Biochemist: The target is a DUF411 domain-containing protein from Neisseria, possibly just one domain of it. Its sequence is MKNKLSFVVLSLLLVACQKTDIQQENMNLQEKTAPLSVVGHSSSYPTSAQKRLKEQLTVNRDANCGCCHQWIEHAKADSWVIKDVVLSSNAKVAEIKDQYAIAPEMRSCHTTVSSSGYVFEGHVPMKAMTAFLENPPENAIGLAVPSMPVGSVGMEDGGHFMPYEVMQLNHDGTYQVFAKIDQPSDQY

The starting design, a 63-residue minibinder, is QKKFKDKDELLEYFYKRMKEKDDYAADLFNKKNLEYLLKQDLKEAYDILKHFFEKFFGEKFID

Predicted structure:
């Protein structure tokens, strides 16, 4: 206990003051910015929107990406707070993906980062983001939907639907299935 | 009016258009997208690639 006791005793006044302020920032910001959700679709989740607030999502995208824009509109309609970051090219968006070490085969058109620091790559259903953020797996960095599957959120075609998987991304660079989306209604 | 004789000609045109717009975009039409496309007839394959291109770039697939 030499380092802990000697260090803690001398810095008790400083360390205690610093730690308390850092622990609270994320939950307060999200609670104040998210509107109370309609409870109609919460029947597949425990209890109503009580105590649960939508986080801020920073969406990194190219200016001309229409499916990115449609995904953002879905997120706004689901009461997420959107910070839309329009970059000058898809190459610039790819630099964000490199920063988060997103495997090339997991990549899509836009990259979203939540205020809690999780990555949501591509056309991730808002329903899946909600489920993930309520109880994040310990080794997870976020979720991905590789590419732009036809009929995914923001890629709706009306007549065509490609079944796809929502993938969990892990800190060690591995990935695994988080959810299977077999029909359009699984996304909403 | 643009017509394609088969899916090979259609895919060749699609990848050419994707690369003209953005080299990074060509890689986003992945193997699973291709597998799904190859199960469709030519007309449906055309509609899917048109949708993919126009949703991603906000531009017409055929000039």

Where does it sit?

Structural biologist: On a site made mostly of target loops, including Asp62, Asn64, Cys65, Arg107 to Cys109 and much of the stretch from Ser147 to Met162, with helical Gly66, Cys67 and Asn90 alongside. All structures and binding outcomes here are computational predictions, not experimental measurements.

Biochemist: Changed residues are always the binder's, then, and the partners they touch are the target's. What happens with Phe52 to Leu?

Structural biologist: Phe52, in the binder's fourth helix, rests against Met148. The change ranks worse than the starting design, which remains the incumbent. Leucine touches Met155 instead, and the binder's His51 loses its packing there. The contacts alone do not establish why this costs.

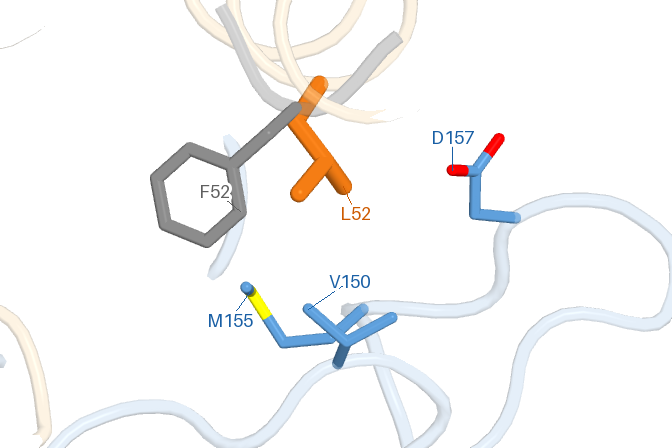
Phe52 to Leu near Val150, Met155 and Asp157, with the old binder overlaid on the new pose, old side chain gray, new orange and target residues blue. The close-ups each come from a single predicted structure, whose polar contacts are dashed; the description keeps to bonds found in a majority of the models.

Biochemist: And Tyr36 to Ile?

Structural biologist: Tyr36, in the third helix, lies against Phe161 and Met162 and hydrogen bonds to the Phe161 backbone. Isoleucine is predicted to weaken binding greatly. It keeps only Met162, and the binder's Ile48 loses His160. A short, branched side chain probably cannot span this loop as an aromatic ring does.

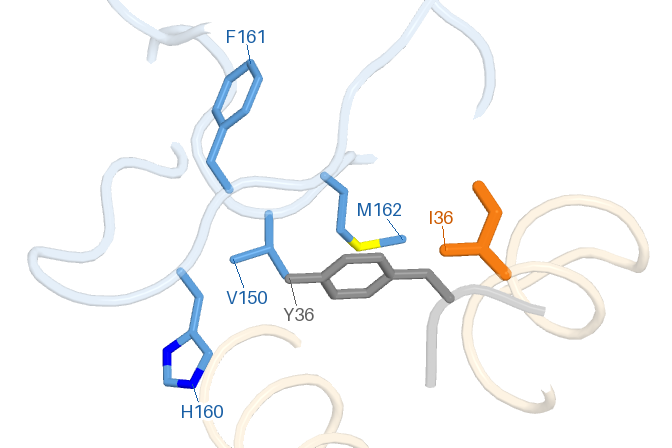
Tyr36 to Ile, with target Val150, His160, Phe161 and Met162.

Biochemist: What about Phe56 to Trp?

Structural biologist: Phe56, in the fourth helix, nestles among sulfur-bearing Cys65, Cys109 and Met148. The design ranks about level, so the incumbent stays. Tryptophan keeps all three partners and adds a backbone hydrogen bond with Gly66. There seems to be room for a bigger ring, but no reward.

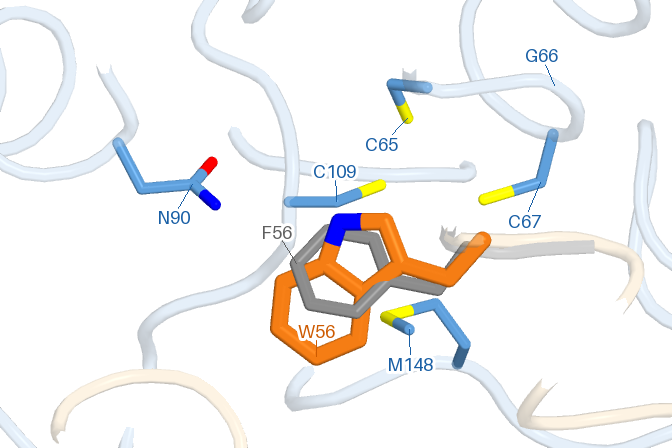
Phe56 to Trp, with target Cys65, Gly66, Cys67, Asn90, Cys109 and Met148.

Biochemist: Phe52 to Met?

Structural biologist: With the ring on Met148 replaced, predicted binding is essentially unchanged, and the change is not kept. Methionine shifts to Met155, as leucine does, so leaving Met148 cannot by itself explain leucine's result. The binder's Ile48 gains Val150, which may compensate.

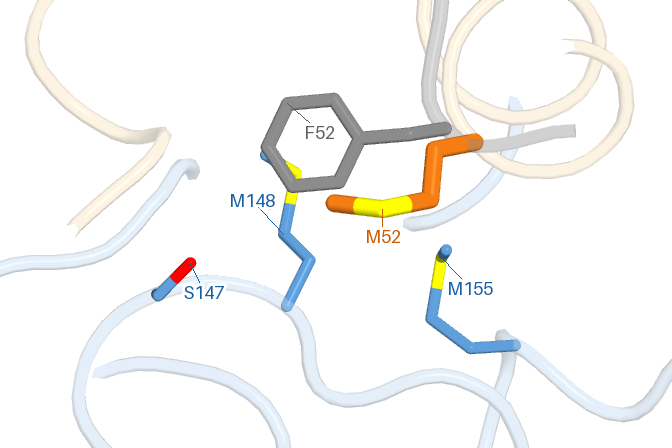
Phe52 to Met, with target Ser147, Met148 and Met155.

Biochemist: And a polar residue there, Phe52 to Gln?

Structural biologist: This also gives up the ring against Met148, and it ties with the incumbent in silico, so Phe52 stays. Glutamine hydrogen bonds to the Met148 backbone and leans on Met155. Perhaps flexible, unbranched side chains adapt better than leucine in this design.

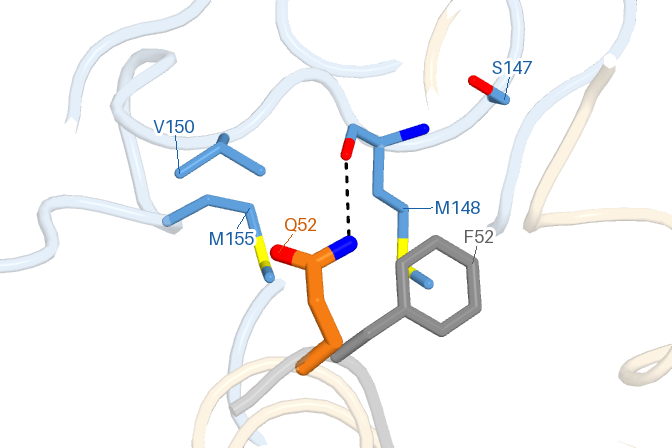
Phe52 to Gln, with target Ser147, Met148, Val150 and Met155.

Biochemist: How does Phe57 to Val fare?

Structural biologist: Phe57, in the fourth helix, only grazes Asn64. Valine underperforms in silico. It has no lasting target contact, and the pose shifts: the binder's Asn33 and His51 lose their hydrogen bonds to Ser147 and Met155, and its Asp22 nears the like-charged Asp62. Phe57 may support the binder's own shape.

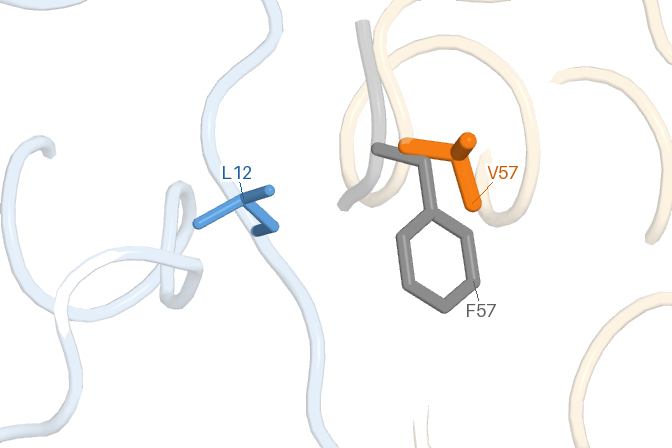
Phe57 to Val, with the old binder overlaid on the new pose and target Leu12 drawn.

Biochemist: Now Tyr36 to Met, Phe52 to Met, Phe56 to Ile and Phe57 to Ser together?

Structural biologist: Those rings meet, respectively, Phe161 and Met162, Met148, the patch of Cys65, Cys109 and Met148, and marginally Asn64. The combination ranks far worse. Met36 hardly reaches the target, Met52 moves to Val150, Ile56 keeps only Met148, and Ser57 still skims Asn64. Losing so much aromatic surface is a plausible cause, though no single change can be blamed.

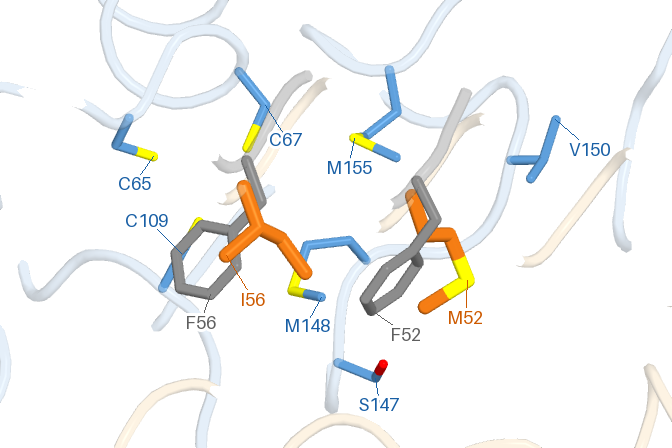
Phe56 to Ile and Phe52 to Met, with target Cys65, Cys67, Cys109, Ser147, Met148, Val150 and Met155.

Biochemist: What of Asp22 to Glu, Leu28 to Ile, Ile48 to Leu and Gly58 to Tyr?

Structural biologist: Loop residue Asp22 hydrogen bonds to Asn90. Leu28, in the second helix, touches Ser108 and Met148 and bonds through its backbone to Ser147. Ile48 meets His160, and Gly58 makes a backbone bond with Asn64. The set is predicted to weaken binding. Ile28 keeps its contacts and Leu48 adds Val150, but Glu22 loses the hydrogen bond and approaches Asp62, while Tyr58 trades its bond for packing on Gly66. Repulsion and lost bonds may both contribute.

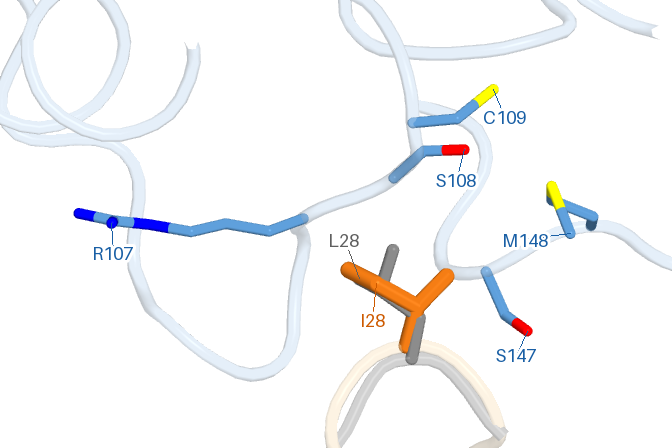
Leu28 to Ile, with target Arg107, Ser108, Cys109, Ser147 and Met148.

Biochemist: And Asn33 to His?

Structural biologist: Asn33, in the third helix, hydrogen bonds to Ser147 and touches Met162. Histidine outperforms it in silico, and this design becomes the incumbent. His33 keeps Met162 and bonds to the Met148 backbone instead. Its ring probably suits a spot that offers both a polar backbone and a greasy side chain.

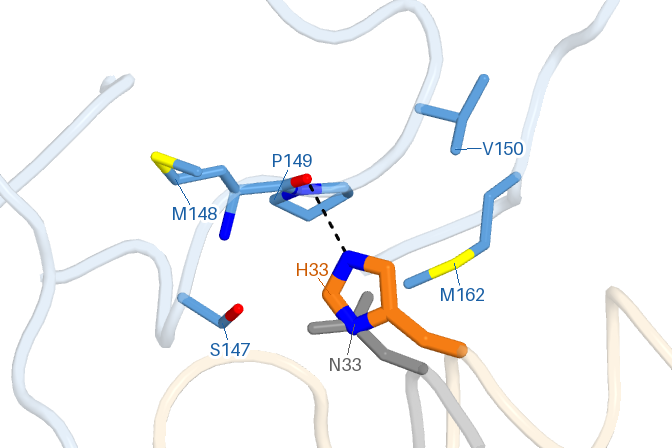
Asn33 to His, with target Ser147, Met148, Pro149, Val150 and Met162.

Biochemist: On that background, Tyr24 to Arg, Ile48 to Ala, Phe52 to His and Lys55 to Ala?

Structural biologist: Tyr24, in the second helix, now touches Asn90 and Ser108, bonding to the latter's backbone. Ile48 meets His160 and Phe52 meets Met148. Lys55 lies against Cys67 and Met155, with backbone bonds to Gly66 and Cys67. This round ranks worse and is dropped. His52 and Ala55 preserve their contacts, but Arg24 sits near the positive Arg107 and Ala48 loses touch with the target. Those two are suspects, though neither is isolated.

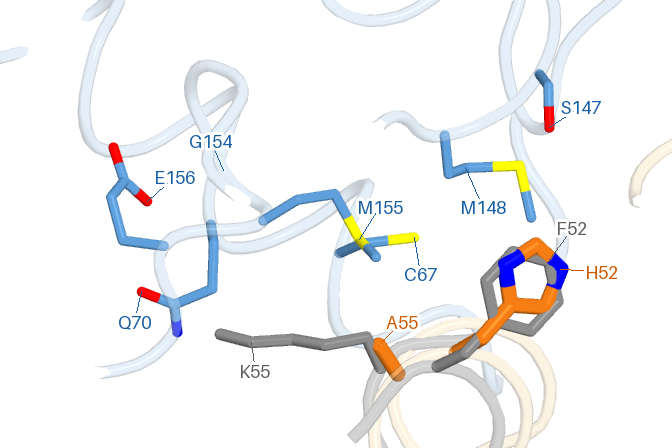
Lys55 to Ala and Phe52 to His, with target Cys67, Gln70, Ser147, Met148, Gly154, Met155 and Glu156.

Biochemist: What does Phe52 to Met do with His33 present?

Structural biologist: Phe52 still rests on Met148. This time the change is predicted to weaken binding sharply. Methionine reaches both Met148 and Met155, yet His33 loses its bond to Met148 and Tyr24 lets go of Ser108. The ring may hold this newer arrangement in place, so a change tolerated in one design need not transfer to another.

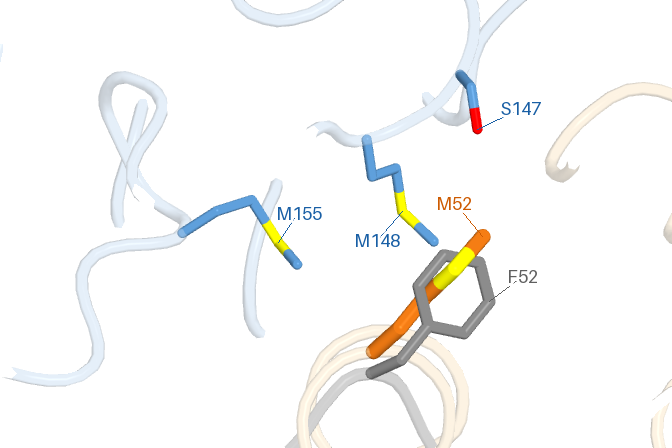
Phe52 to Met in the His33 design, with target Ser147, Met148 and Met155.

Biochemist: Asn30 to Arg, Gln40 to Asn, Glu44 to Asp and Lys55 to Arg?

Structural biologist: Asn30 brushes Ser147, and Gln40 and Glu44 brush His160, while Lys55 engages Gly66, Cys67 and Met155. The group underperforms badly in silico. Arg30 and Asn40 make no stable contact, and Asp44 stays marginal. Arg55 bonds to the Glu156 backbone but loses Gly66, and the binder's His51 detaches from Met155. Arginine may disturb that corner, but the blame cannot be divided.

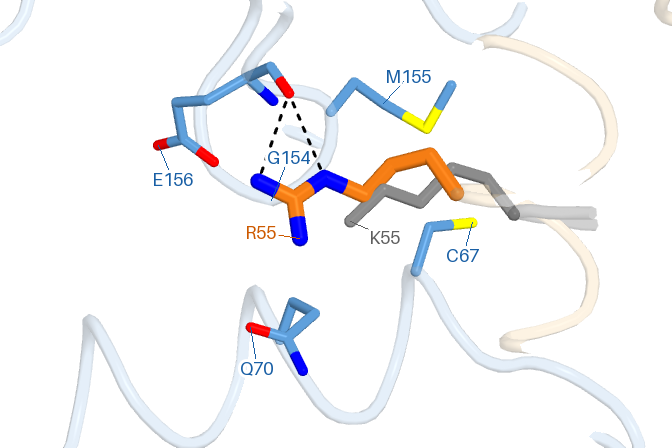
Lys55 to Arg, with target Cys67, Gln70, Gly154, Met155 and Glu156.

Biochemist: How about Asp22 to Glu, Tyr36 to Trp, His51 to Asn and Phe52 to Tyr?

Structural biologist: Asp22 bonds to Asn90, and Tyr36 covers His160 through Met162, bonding to the Phe161 backbone. His51 touches Met155 and Asp157 and bonds to the Met155 and Glu156 backbones, while Phe52 sits on Met148. Together the changes are predicted to strengthen binding, and all four enter the incumbent.

Glu22 now hydrogen bonds to Asn64, and Asn51 to Asp157 and the Glu156 backbone. Trp36 gives up the hydrogen bond but adds Val150, Tyr52 spans Met148 and Met155, and the unchanged Tyr24 bonds to Asp62. Broader aromatic coverage and new polar pairings may both help, though no change earns individual credit.

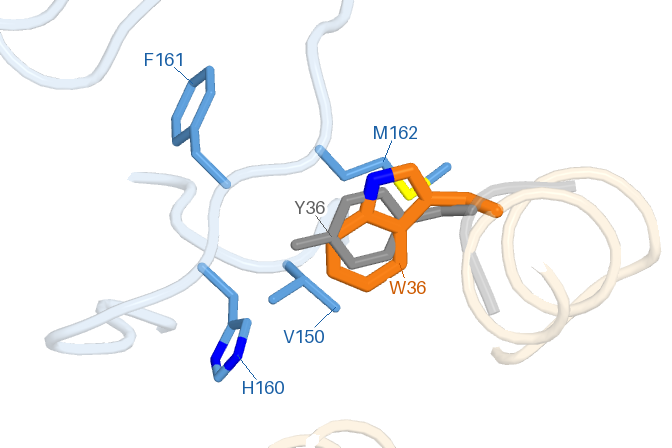
Tyr36 to Trp, with target Val150, His160, Phe161 and Met162.

Biochemist: From there, Phe56 to Met?

Structural biologist: Phe56 now lies against Cys67 and Met148, its backbone bonded to Gly66. The ranking hardly moves, and Phe56 stays. Methionine keeps these contacts and adds a backbone bond with Cys67, suggesting that hydrophobic bulk matters more here than a ring.

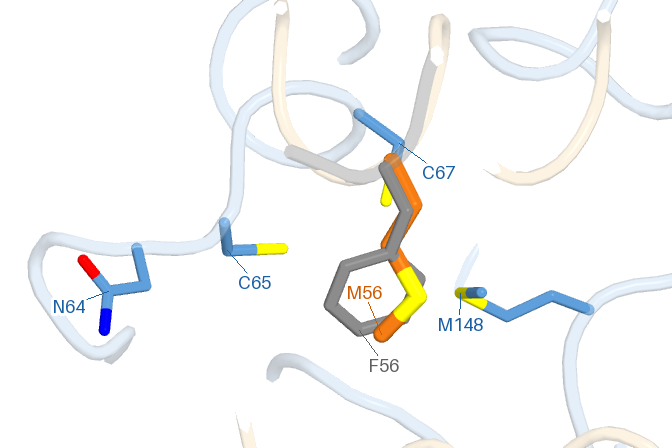
Phe56 to Met, with target Asn64, Cys65, Cys67 and Met148.

Biochemist: And reversing a charge, Asp47 to Lys?

Structural biologist: Asp47, in the fourth helix, scarcely meets Asp157 and His160. Predicted binding is much the same, so the incumbent stands. Lysine is equally peripheral, probably too loosely placed to profit from the negative Asp157.

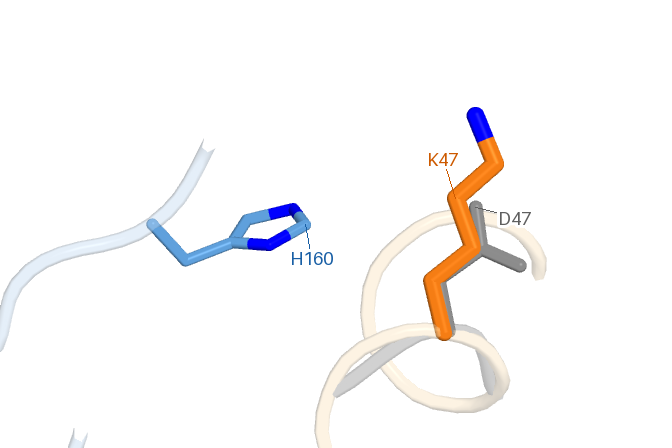
Asp47 to Lys, with target His160.

Biochemist: Asn30 to Ser?

Structural biologist: This loop residue has only a glancing contact with Ser147. The variant performs on a par in silico and is not adopted. Serine is just as marginal, so either small polar residue seems to serve.

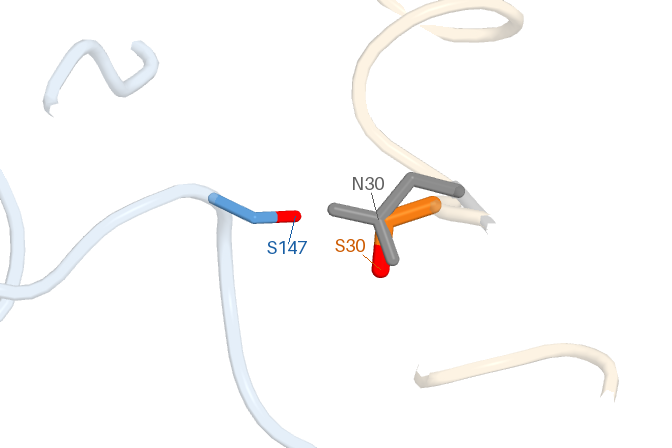
Asn30 to Ser, with target Ser147.

Biochemist: Which design comes out best overall?

Structural biologist: The one carrying Glu22, His33, Trp36, Asn51 and Tyr52. It ranks better than the start, and its predicted interface is confident. Its sequence is QKKFKDKDELLEYFYKRMKEKEDYAADLFNKKHLEWLLKQDLKEAYDILKNYFEKFFGEKFID

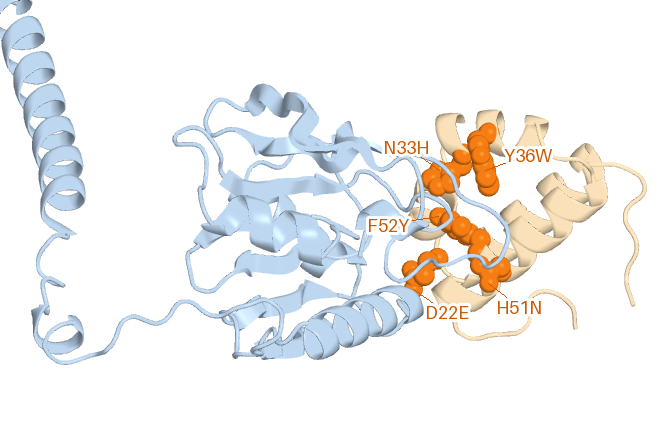
The final complex, target pale blue and binder pale orange, with side chains that differ from the start as orange spheres.

Biochemist: So what does this target want from a binder?

Structural biologist: The predictions favor hydrophobic cover around the target's Met148, supplied by Leu28, an aromatic at 52 and a bulky nonpolar residue at 56. They favor a large aromatic at 36 across Val150 and His160 to Met162, with Ile48 beside it, and histidine at 33 bonding to the Met148 backbone. Around these, Glu22, Tyr24, Asn51 and Lys55 pair with the target's Asn64, Asp62, Asp157 and Glu156 respectively, though their separate contributions are unknown.

They disfavor replacing the ring at 36 with an aliphatic side chain, methionine at 52 once His33 is present, and shrinking Phe57, however little it touches. Like charges near the target's Asp62 or Arg107 also accompany poorer rankings, while the modest edge changes at 30 and 47 offer no predicted gain.